Q: What chemical problem does this site on serine acetyltransferase from Gammaproteobacteria pose?

A: A binder has to cover greasy, aromatic helix surfaces while accommodating the charged and polar groups around them. All structures and effects here are predictions, with no binding measurements behind them.

Q: Here is the target: MTILRYIRSDLHRYVGPERIGVRTFIVEYVKNPGFKFSVWLRLCHSRCRPLRALARLQHFRFKRKYFLEIPYQTRIGYGLYLGHAGCIVVSPTASIGNNVNLSHFSTVGAVHTPAAVIGDRVYVGPSACLVGAVTIGSDVKIGAGAVVTHDIPAHSVAAGVPARPIGACANNDYIQWPWPVEAPTPTEER

And the starting 92-residue minibinder: MEEEMSKEEAVKLGIEAINKAEDPEPLFIFAFIYAVAFADSPDAKPEDLEKAEEVGDEMFLKYLEYQFRGFSKEDLEEAKKKLSELLRKLLS

This is the structural model for those sequences.
């Protein structure tokens, strides 16, 4: 059940809530390498051993074909968007929240430390590099080519080398069709 | 969270999705997705996972067969029939 929900949440980011369905799944799967890759990425967690094995084989194949080094071990929330997939590198030690965009040529990496903890509704611009154990707050835009070596507070636009907050992000309009994530309730579920 | 899909619903929805496919590759992806949904259903028992693995082995071998031959539109109706049969087998 959870795997279907992740796949549906990813599709939501490409087509929106009004168009989600079997036909749009087929179209995006065929047309969009980023969505296709995310489907197999999610299936890598199947409890069914032969389906899990196939998913991990396909994940490896598309990792090589599209240069999408995003491990299935990386913690990634709902609504992953890889709209211009290509040459993305993500550490298995990274933590990625809900409704995140990873643009082409972006890197979430580290040496000898855990990689970044990325909040919700974060746009990682083309060729941006997040380096080391940094925390990226929710509703952040990281500009193209930025090199992030320090924490970025929520609701910020960050850019440059080294990246610095350069403005507020009151409306993160780069996050199209965010999957609605349940708000915290008094009855906590784990 | 919003929808708790039962074993029977997973199989029913899988067969419906398979019948809408117009190409072999999306057809297999739907079969795999709903076999996974069956195994992860809230009413799934340990024997259901074992059944899903047996069906998954057959799906895997059939997928490899088409990879060697290539996916073609001539294969579509045969694949729909076989994959629907495999999904129904999960409930037997």
């Amino acid at each position: 059940m959870t795997i279907l929900r992740y796949i549906r949440s990813d599709l939501h980011r490409y087509v929106g809530p009004e168009r989600i369905g079997v036909r749009t799944f087929i179209v995006e799967y065929v047309k969009n390498p980023g969505f296709k890759f995310s489907v197999w990425l999610r299936l890598c967690h199947s409890r069914c051993r032969p389906l899990r094995a196939l998913a991990r084989l396909q994940h490896f194949r598309f990792k090589r074909k599209y240069f999408l080094e995003i491990p299935y071990q990386t913690r990634i929330g709902y609504g992953l968007y890889l709209g211009h997939a290509g040459c993305i590198v993500v550490s298995p030690t990274a933590s990625i929240g809900n409704n995140v965009n990873l643009s082409h040529f972006s890197t979430v990496g580290a040496v000898h430390t855990p990689a970044a903890v990325i909040g919700d509704r974060v746009y990682v611009g083309p060729s941006a590099c997040l380096v080391g154990a940094v925390t990226i707050g929710s509703d952040v835009k990281i500009g193209a080519g930025a090199v992030v070596t320090h924490d970025i507070p929520a609701h910020s636009v960050a850019a440059g080398v080294p990246a610095r907050p350069i403005g507020a992000c009151a409306n993160n309009d780069y996050i199209q069709w965010p999957w609605p994530v349940e708000a915290p309730t008094p009855t906590e579920e784990r | 969270m919003e929808e708790e899909m039962s074993k029977e619903e997973a199989v029913k929805l899988g067969i419906e999705a398979i019948n809408k496919a117009e190409d072999p590759e999306p057809l297999f992806i739907f079969a795999f997705i709903y076999a996974v949904a069956f195994a992860d259903s809230p009413d799934a028992k340990p024997e259901d996972l074992e059944k899903a693995e047996e069906v998954g082995d057959e799906m895997f071998l059939k997928y490899l067969e088409y990879q060697f031959r290539g996916f073609s539109k001539e294969d579509l109706e045969e694949a729909k029939k076989k994959l629907s049969e495999l999904l129904r087998k999960l409930l037997s």

Do the binder replacements L49->R and E53->P leave binding intact?

A: No, predicted binding is severely impaired. In the binder's third helix, L49 rests against target R47, while E53 forms a salt bridge with target R49 and hydrogen-bonds to its backbone. The variant has no reliable placement. Proline probably disrupts the helix, and arginine may repel the target's arginines.

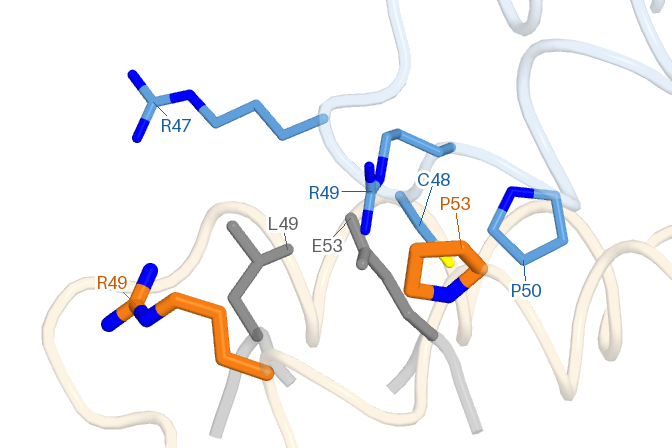
L49->R and E53->P overlaid on the earlier pose near target R47 and R49, with old side chains gray, new ones orange and target residues blue. Dashes in these pictures mark polar contacts in a single prediction; the text counts only contacts that most of the models share.

Q: Is F30->W with Y34->F enhancing, neutral or detrimental?

A: Detrimental, in the model. In the binder's second helix, F30 covers target V22, F25 and I26, and Y34 meets target L4. The variant's position is uncertain, so contacts cannot show whether added bulk or the missing hydroxyl matters.

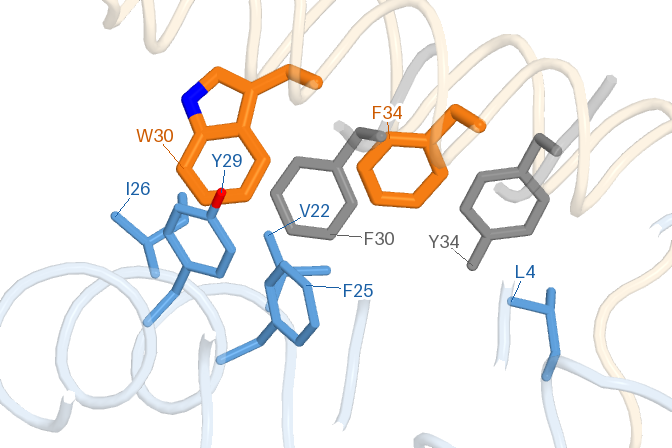
F30->W and Y34->F near target L4, V22, F25 and I26.

Q: What would you expect from P26->I with A39->L?

A: Expect much stronger binding; this becomes the current lead. Binder I26 keeps proline's contact with target I26 and adds target Y29. Binder L39 reaches target C48 and makes a backbone hydrogen bond to target R47, where alanine had no lasting contact. Binder D40 also engages target T2 and I3, though some packing elsewhere is lost. Better hydrophobic coverage or a steadier second helix could explain the pair's gain.

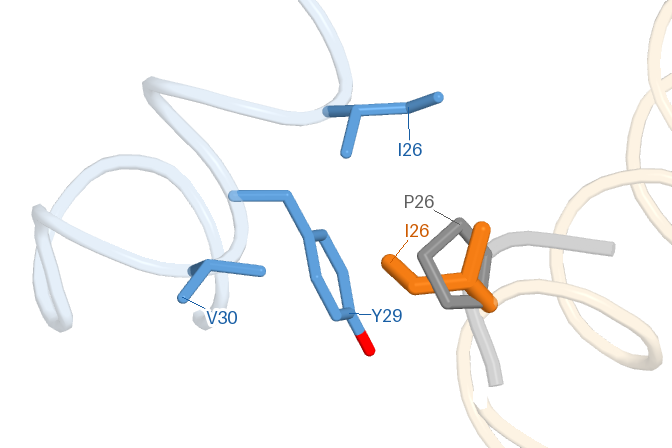
Binder P26->I beside target I26, Y29 and V30.

Q: With F32->A and D40->A, would the current lead hold on more firmly?

A: No, far less firmly, by prediction. Binder F32 lies against target W40, L51 and L54, and binder D40 hydrogen-bonds to the backbone of target I3. Alanine supplies neither ring nor carboxylate, and no dependable pose emerges.

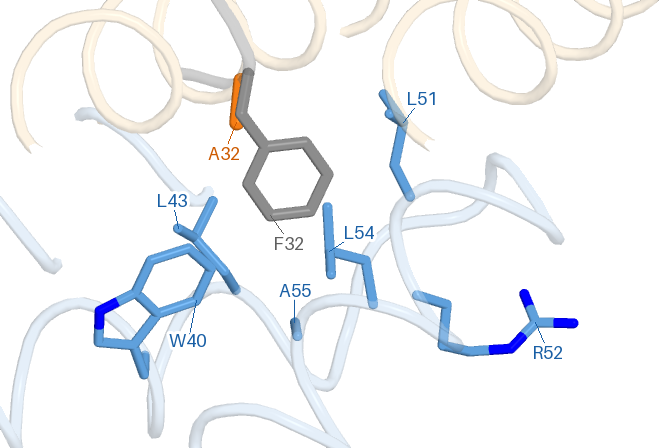
F32->A overlaid on the earlier pose near target W40, L51 and L54.

Q: Is binding preserved with L49->K and E53->F?

A: No, computed binding drops sharply. The variant cannot be placed with confidence. Adding positive charge beside target R47 while removing the acid paired with target R49 probably suits this basic loop poorly.

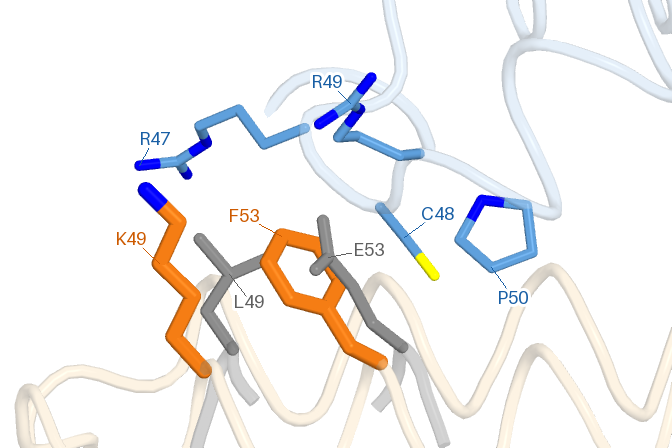
L49->K and E53->F beside target R47, C48, R49 and P50.

Q: Do F30->E and L49->G compromise binding relative to the current lead?

A: Yes, heavily, in the prediction, and the bound arrangement is unclear. Glutamate brings charge to the greasy patch around target F25, while glycine removes the side chain touching target R47 and may loosen the helix. Either could be responsible.

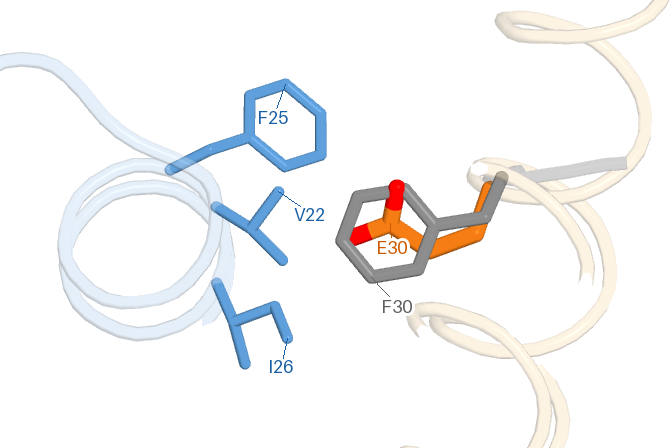
F30->E facing target V22, F25 and I26.

Q: Do M1->E and E3->Q leave binding intact?

A: No, they impair modelled binding. In the binder's opening loop, M1 only grazes target R8, but E3 forms a salt bridge with target R5. Neither new residue keeps a steady contact, so the lost charge pair is a plausible cause.

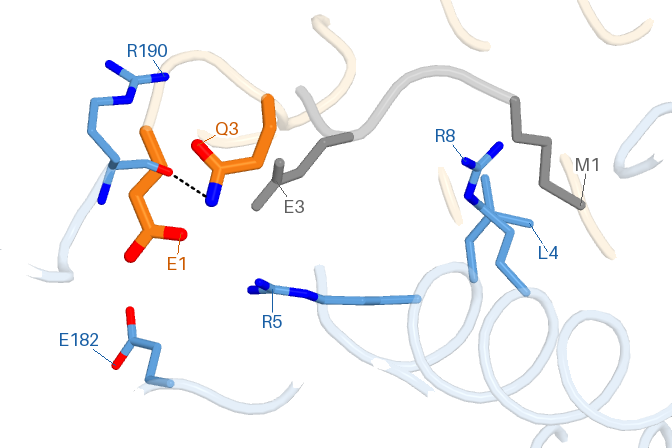
M1->E and E3->Q near target R5 and R8.

Q: How would you classify F30->A alone?

A: Detrimental to predicted affinity. Alanine loses the ring's contacts with target V22, F25 and I26. This step isolates the position and suggests that covering that patch matters.

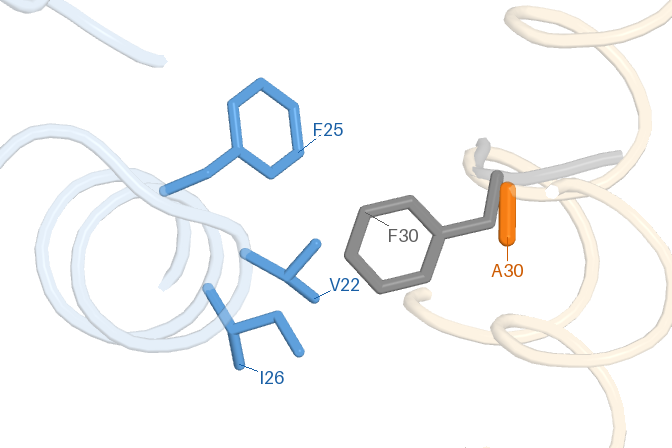
F30->A opposite target V22, F25 and I26.

Q: What should I expect from D40->A with E53->I?

A: Expect much weaker binding. The binder loses the carboxylates that engage the backbone of target I3 and both the backbone and charge of target R49. No trustworthy pose remains, and the two effects cannot be separated here.

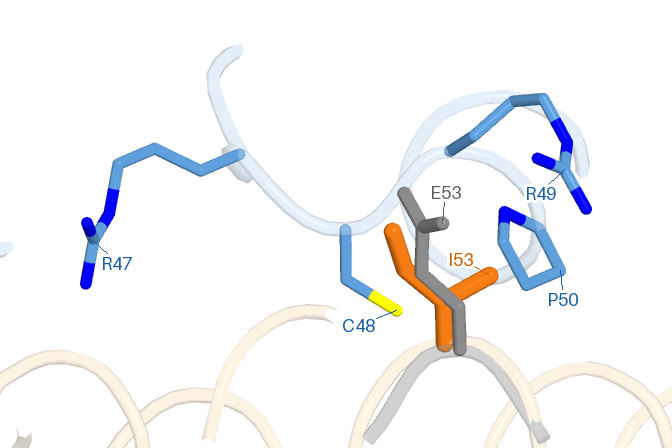
E53->I overlaid on the earlier pose near target C48, R49 and P50.

Q: Would D40->E give a firmer hold?

A: Yes, a firmer predicted hold, making this the current lead. Aspartate hydrogen-bonds to the backbone of target I3; glutamate reaches that of target L4 too. Its extra methylene probably helps the carboxylate cap the exposed amides where this target helix begins.

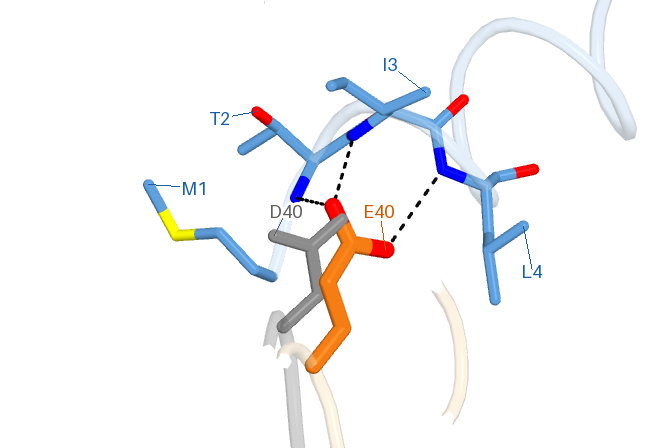
D40->E beside target T2, I3 and L4.

Q: Is binding preserved with G56->N and Y63->T?

A: No, it is greatly reduced in the model. In the binder's third helix, G56 only brushes target P50 and L51; asparagine presses against both and target C48, possibly crowding them. Binder T63 still touches target L54 but lacks tyrosine's hydrogen bond to target Q58. Binder D57 also loses its salt bridge to target R49.

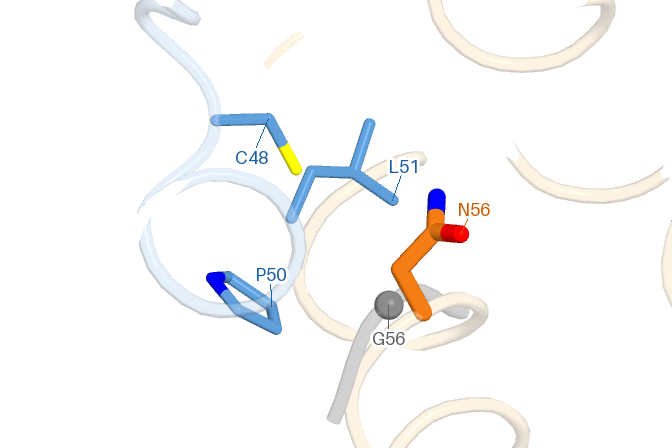
G56->N near target C48, P50 and L51.

Q: Does E53->I alone compromise binding?

A: Yes, the predicted loss is large. Isoleucine still touches target P50 but gives up target C48, along with the salt bridge and backbone hydrogen bond to target R49. A new contact between binder I33 and target L43 does not compensate, suggesting that glutamate's polar bonds are central.

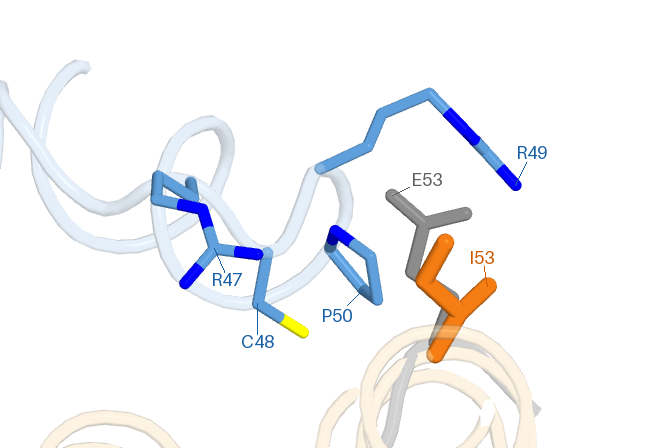
E53->I beside target C48, R49 and P50.

Q: What would you expect from K20->Y with D57->S?

A: Expect stronger binding, probably; both join the current lead. In the binder's first helix, lysine has no stable partner, whereas tyrosine lies against target V22 and I26. Binder S57 keeps the contact with target P50 but forfeits aspartate's salt bridge to target R49, and binder Y63 settles against target Q58. Added packing may outweigh the lost bridge, though neither replacement is tested alone.

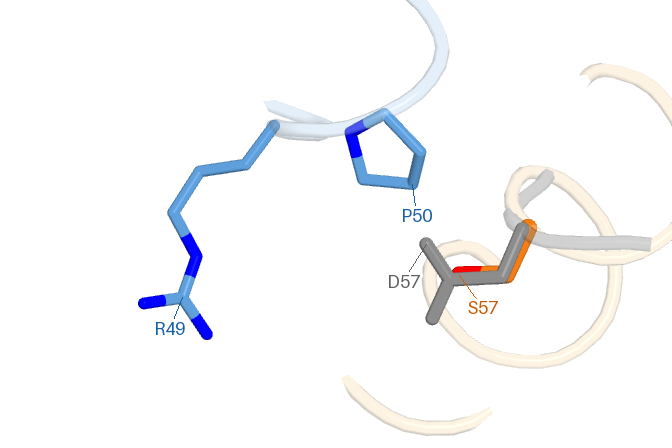
D57->S near target R49 and P50.

Q: With binder I26->E and F32->Y, would the grip be firmer?

A: No, the modelled grip is far weaker. Binder E26 leaves target I26 and Y29 for target V30. Binder Y32 retains target W40 and L51 and adds target L54. Contacts appear elsewhere, but binder Y20 and F30 lose target V22, and binder I29 loses target F25. The new charge, the hydroxyl or both may shift the binder off this hydrophobic patch.

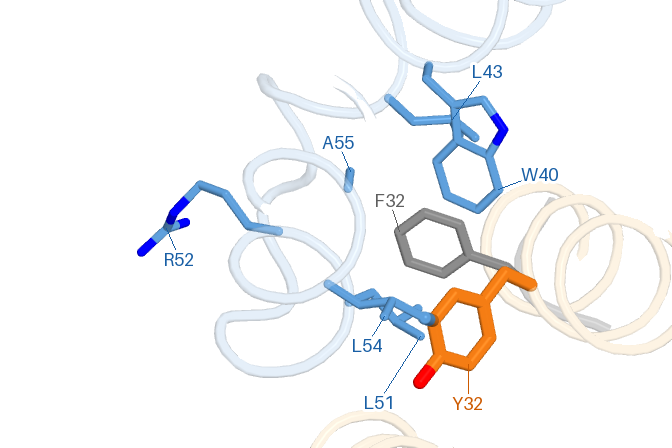
F32->Y near target W40, L51 and L54.

Q: Is binding preserved with I33->L?

A: Yes, predicted binding is essentially unchanged, and the current lead keeps isoleucine. Both similarly sized side chains touch target F25. Leucine adds target L43 while binder A37 loses target L4, perhaps an even trade.

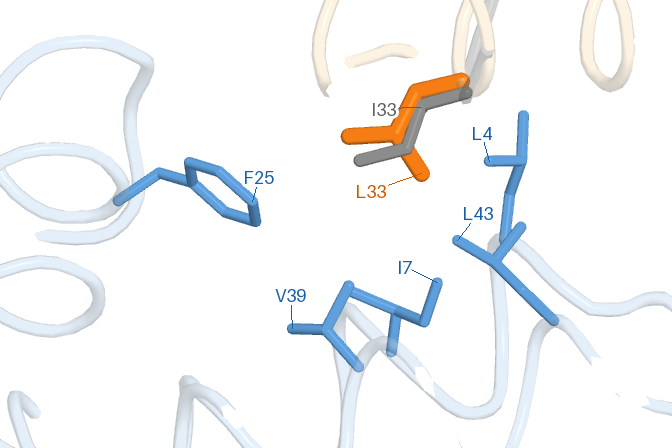
I33->L near target L4, F25 and L43.

Q: Which design comes out best overall?

A: The one carrying K20->Y, P26->I, A39->L, D40->E and D57->S, predicted to bind far better than the start: MEEEMSKEEAVKLGIEAINYAEDPEILFIFAFIYAVAFLESPDAKPEDLEKAEEVGSEMFLKYLEYQFRGFSKEDLEEAKKKLSELLRKLLS

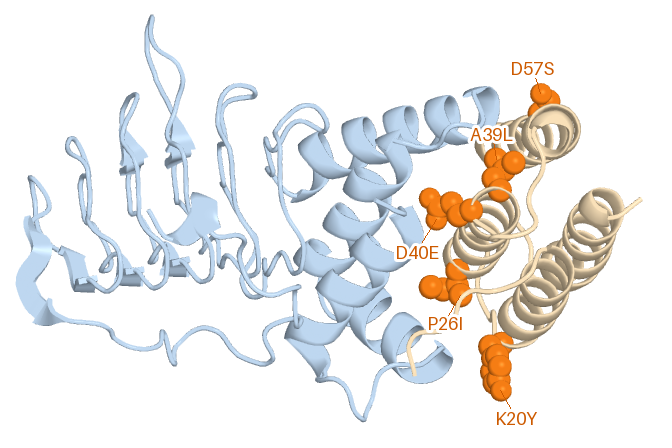
The final complex, with the target pale blue, the binder pale orange and side chains that differ from the start as orange spheres.

Q: What does this target want from a binder?

A: The predictions favor a hydrophobic core: binder I26, I29, F30 and F32 across target V22, F25, I26, Y29 and W40, with isoleucine or leucine at binder position 33. Binder Y20 and L39 extend that surface, although each arrives with another replacement.

Around it, they favor binder E40 reaching the backbone of target I3 and L4, binder E53 pairing with target R49, and probably an acid near target R5. Paired replacements also suggest keeping binder L49, G56 and Y63. They disfavor shrinking binder F30 or making binder E53 hydrophobic and, less certainly, adding charge to the core or positive residues beside the target's arginines.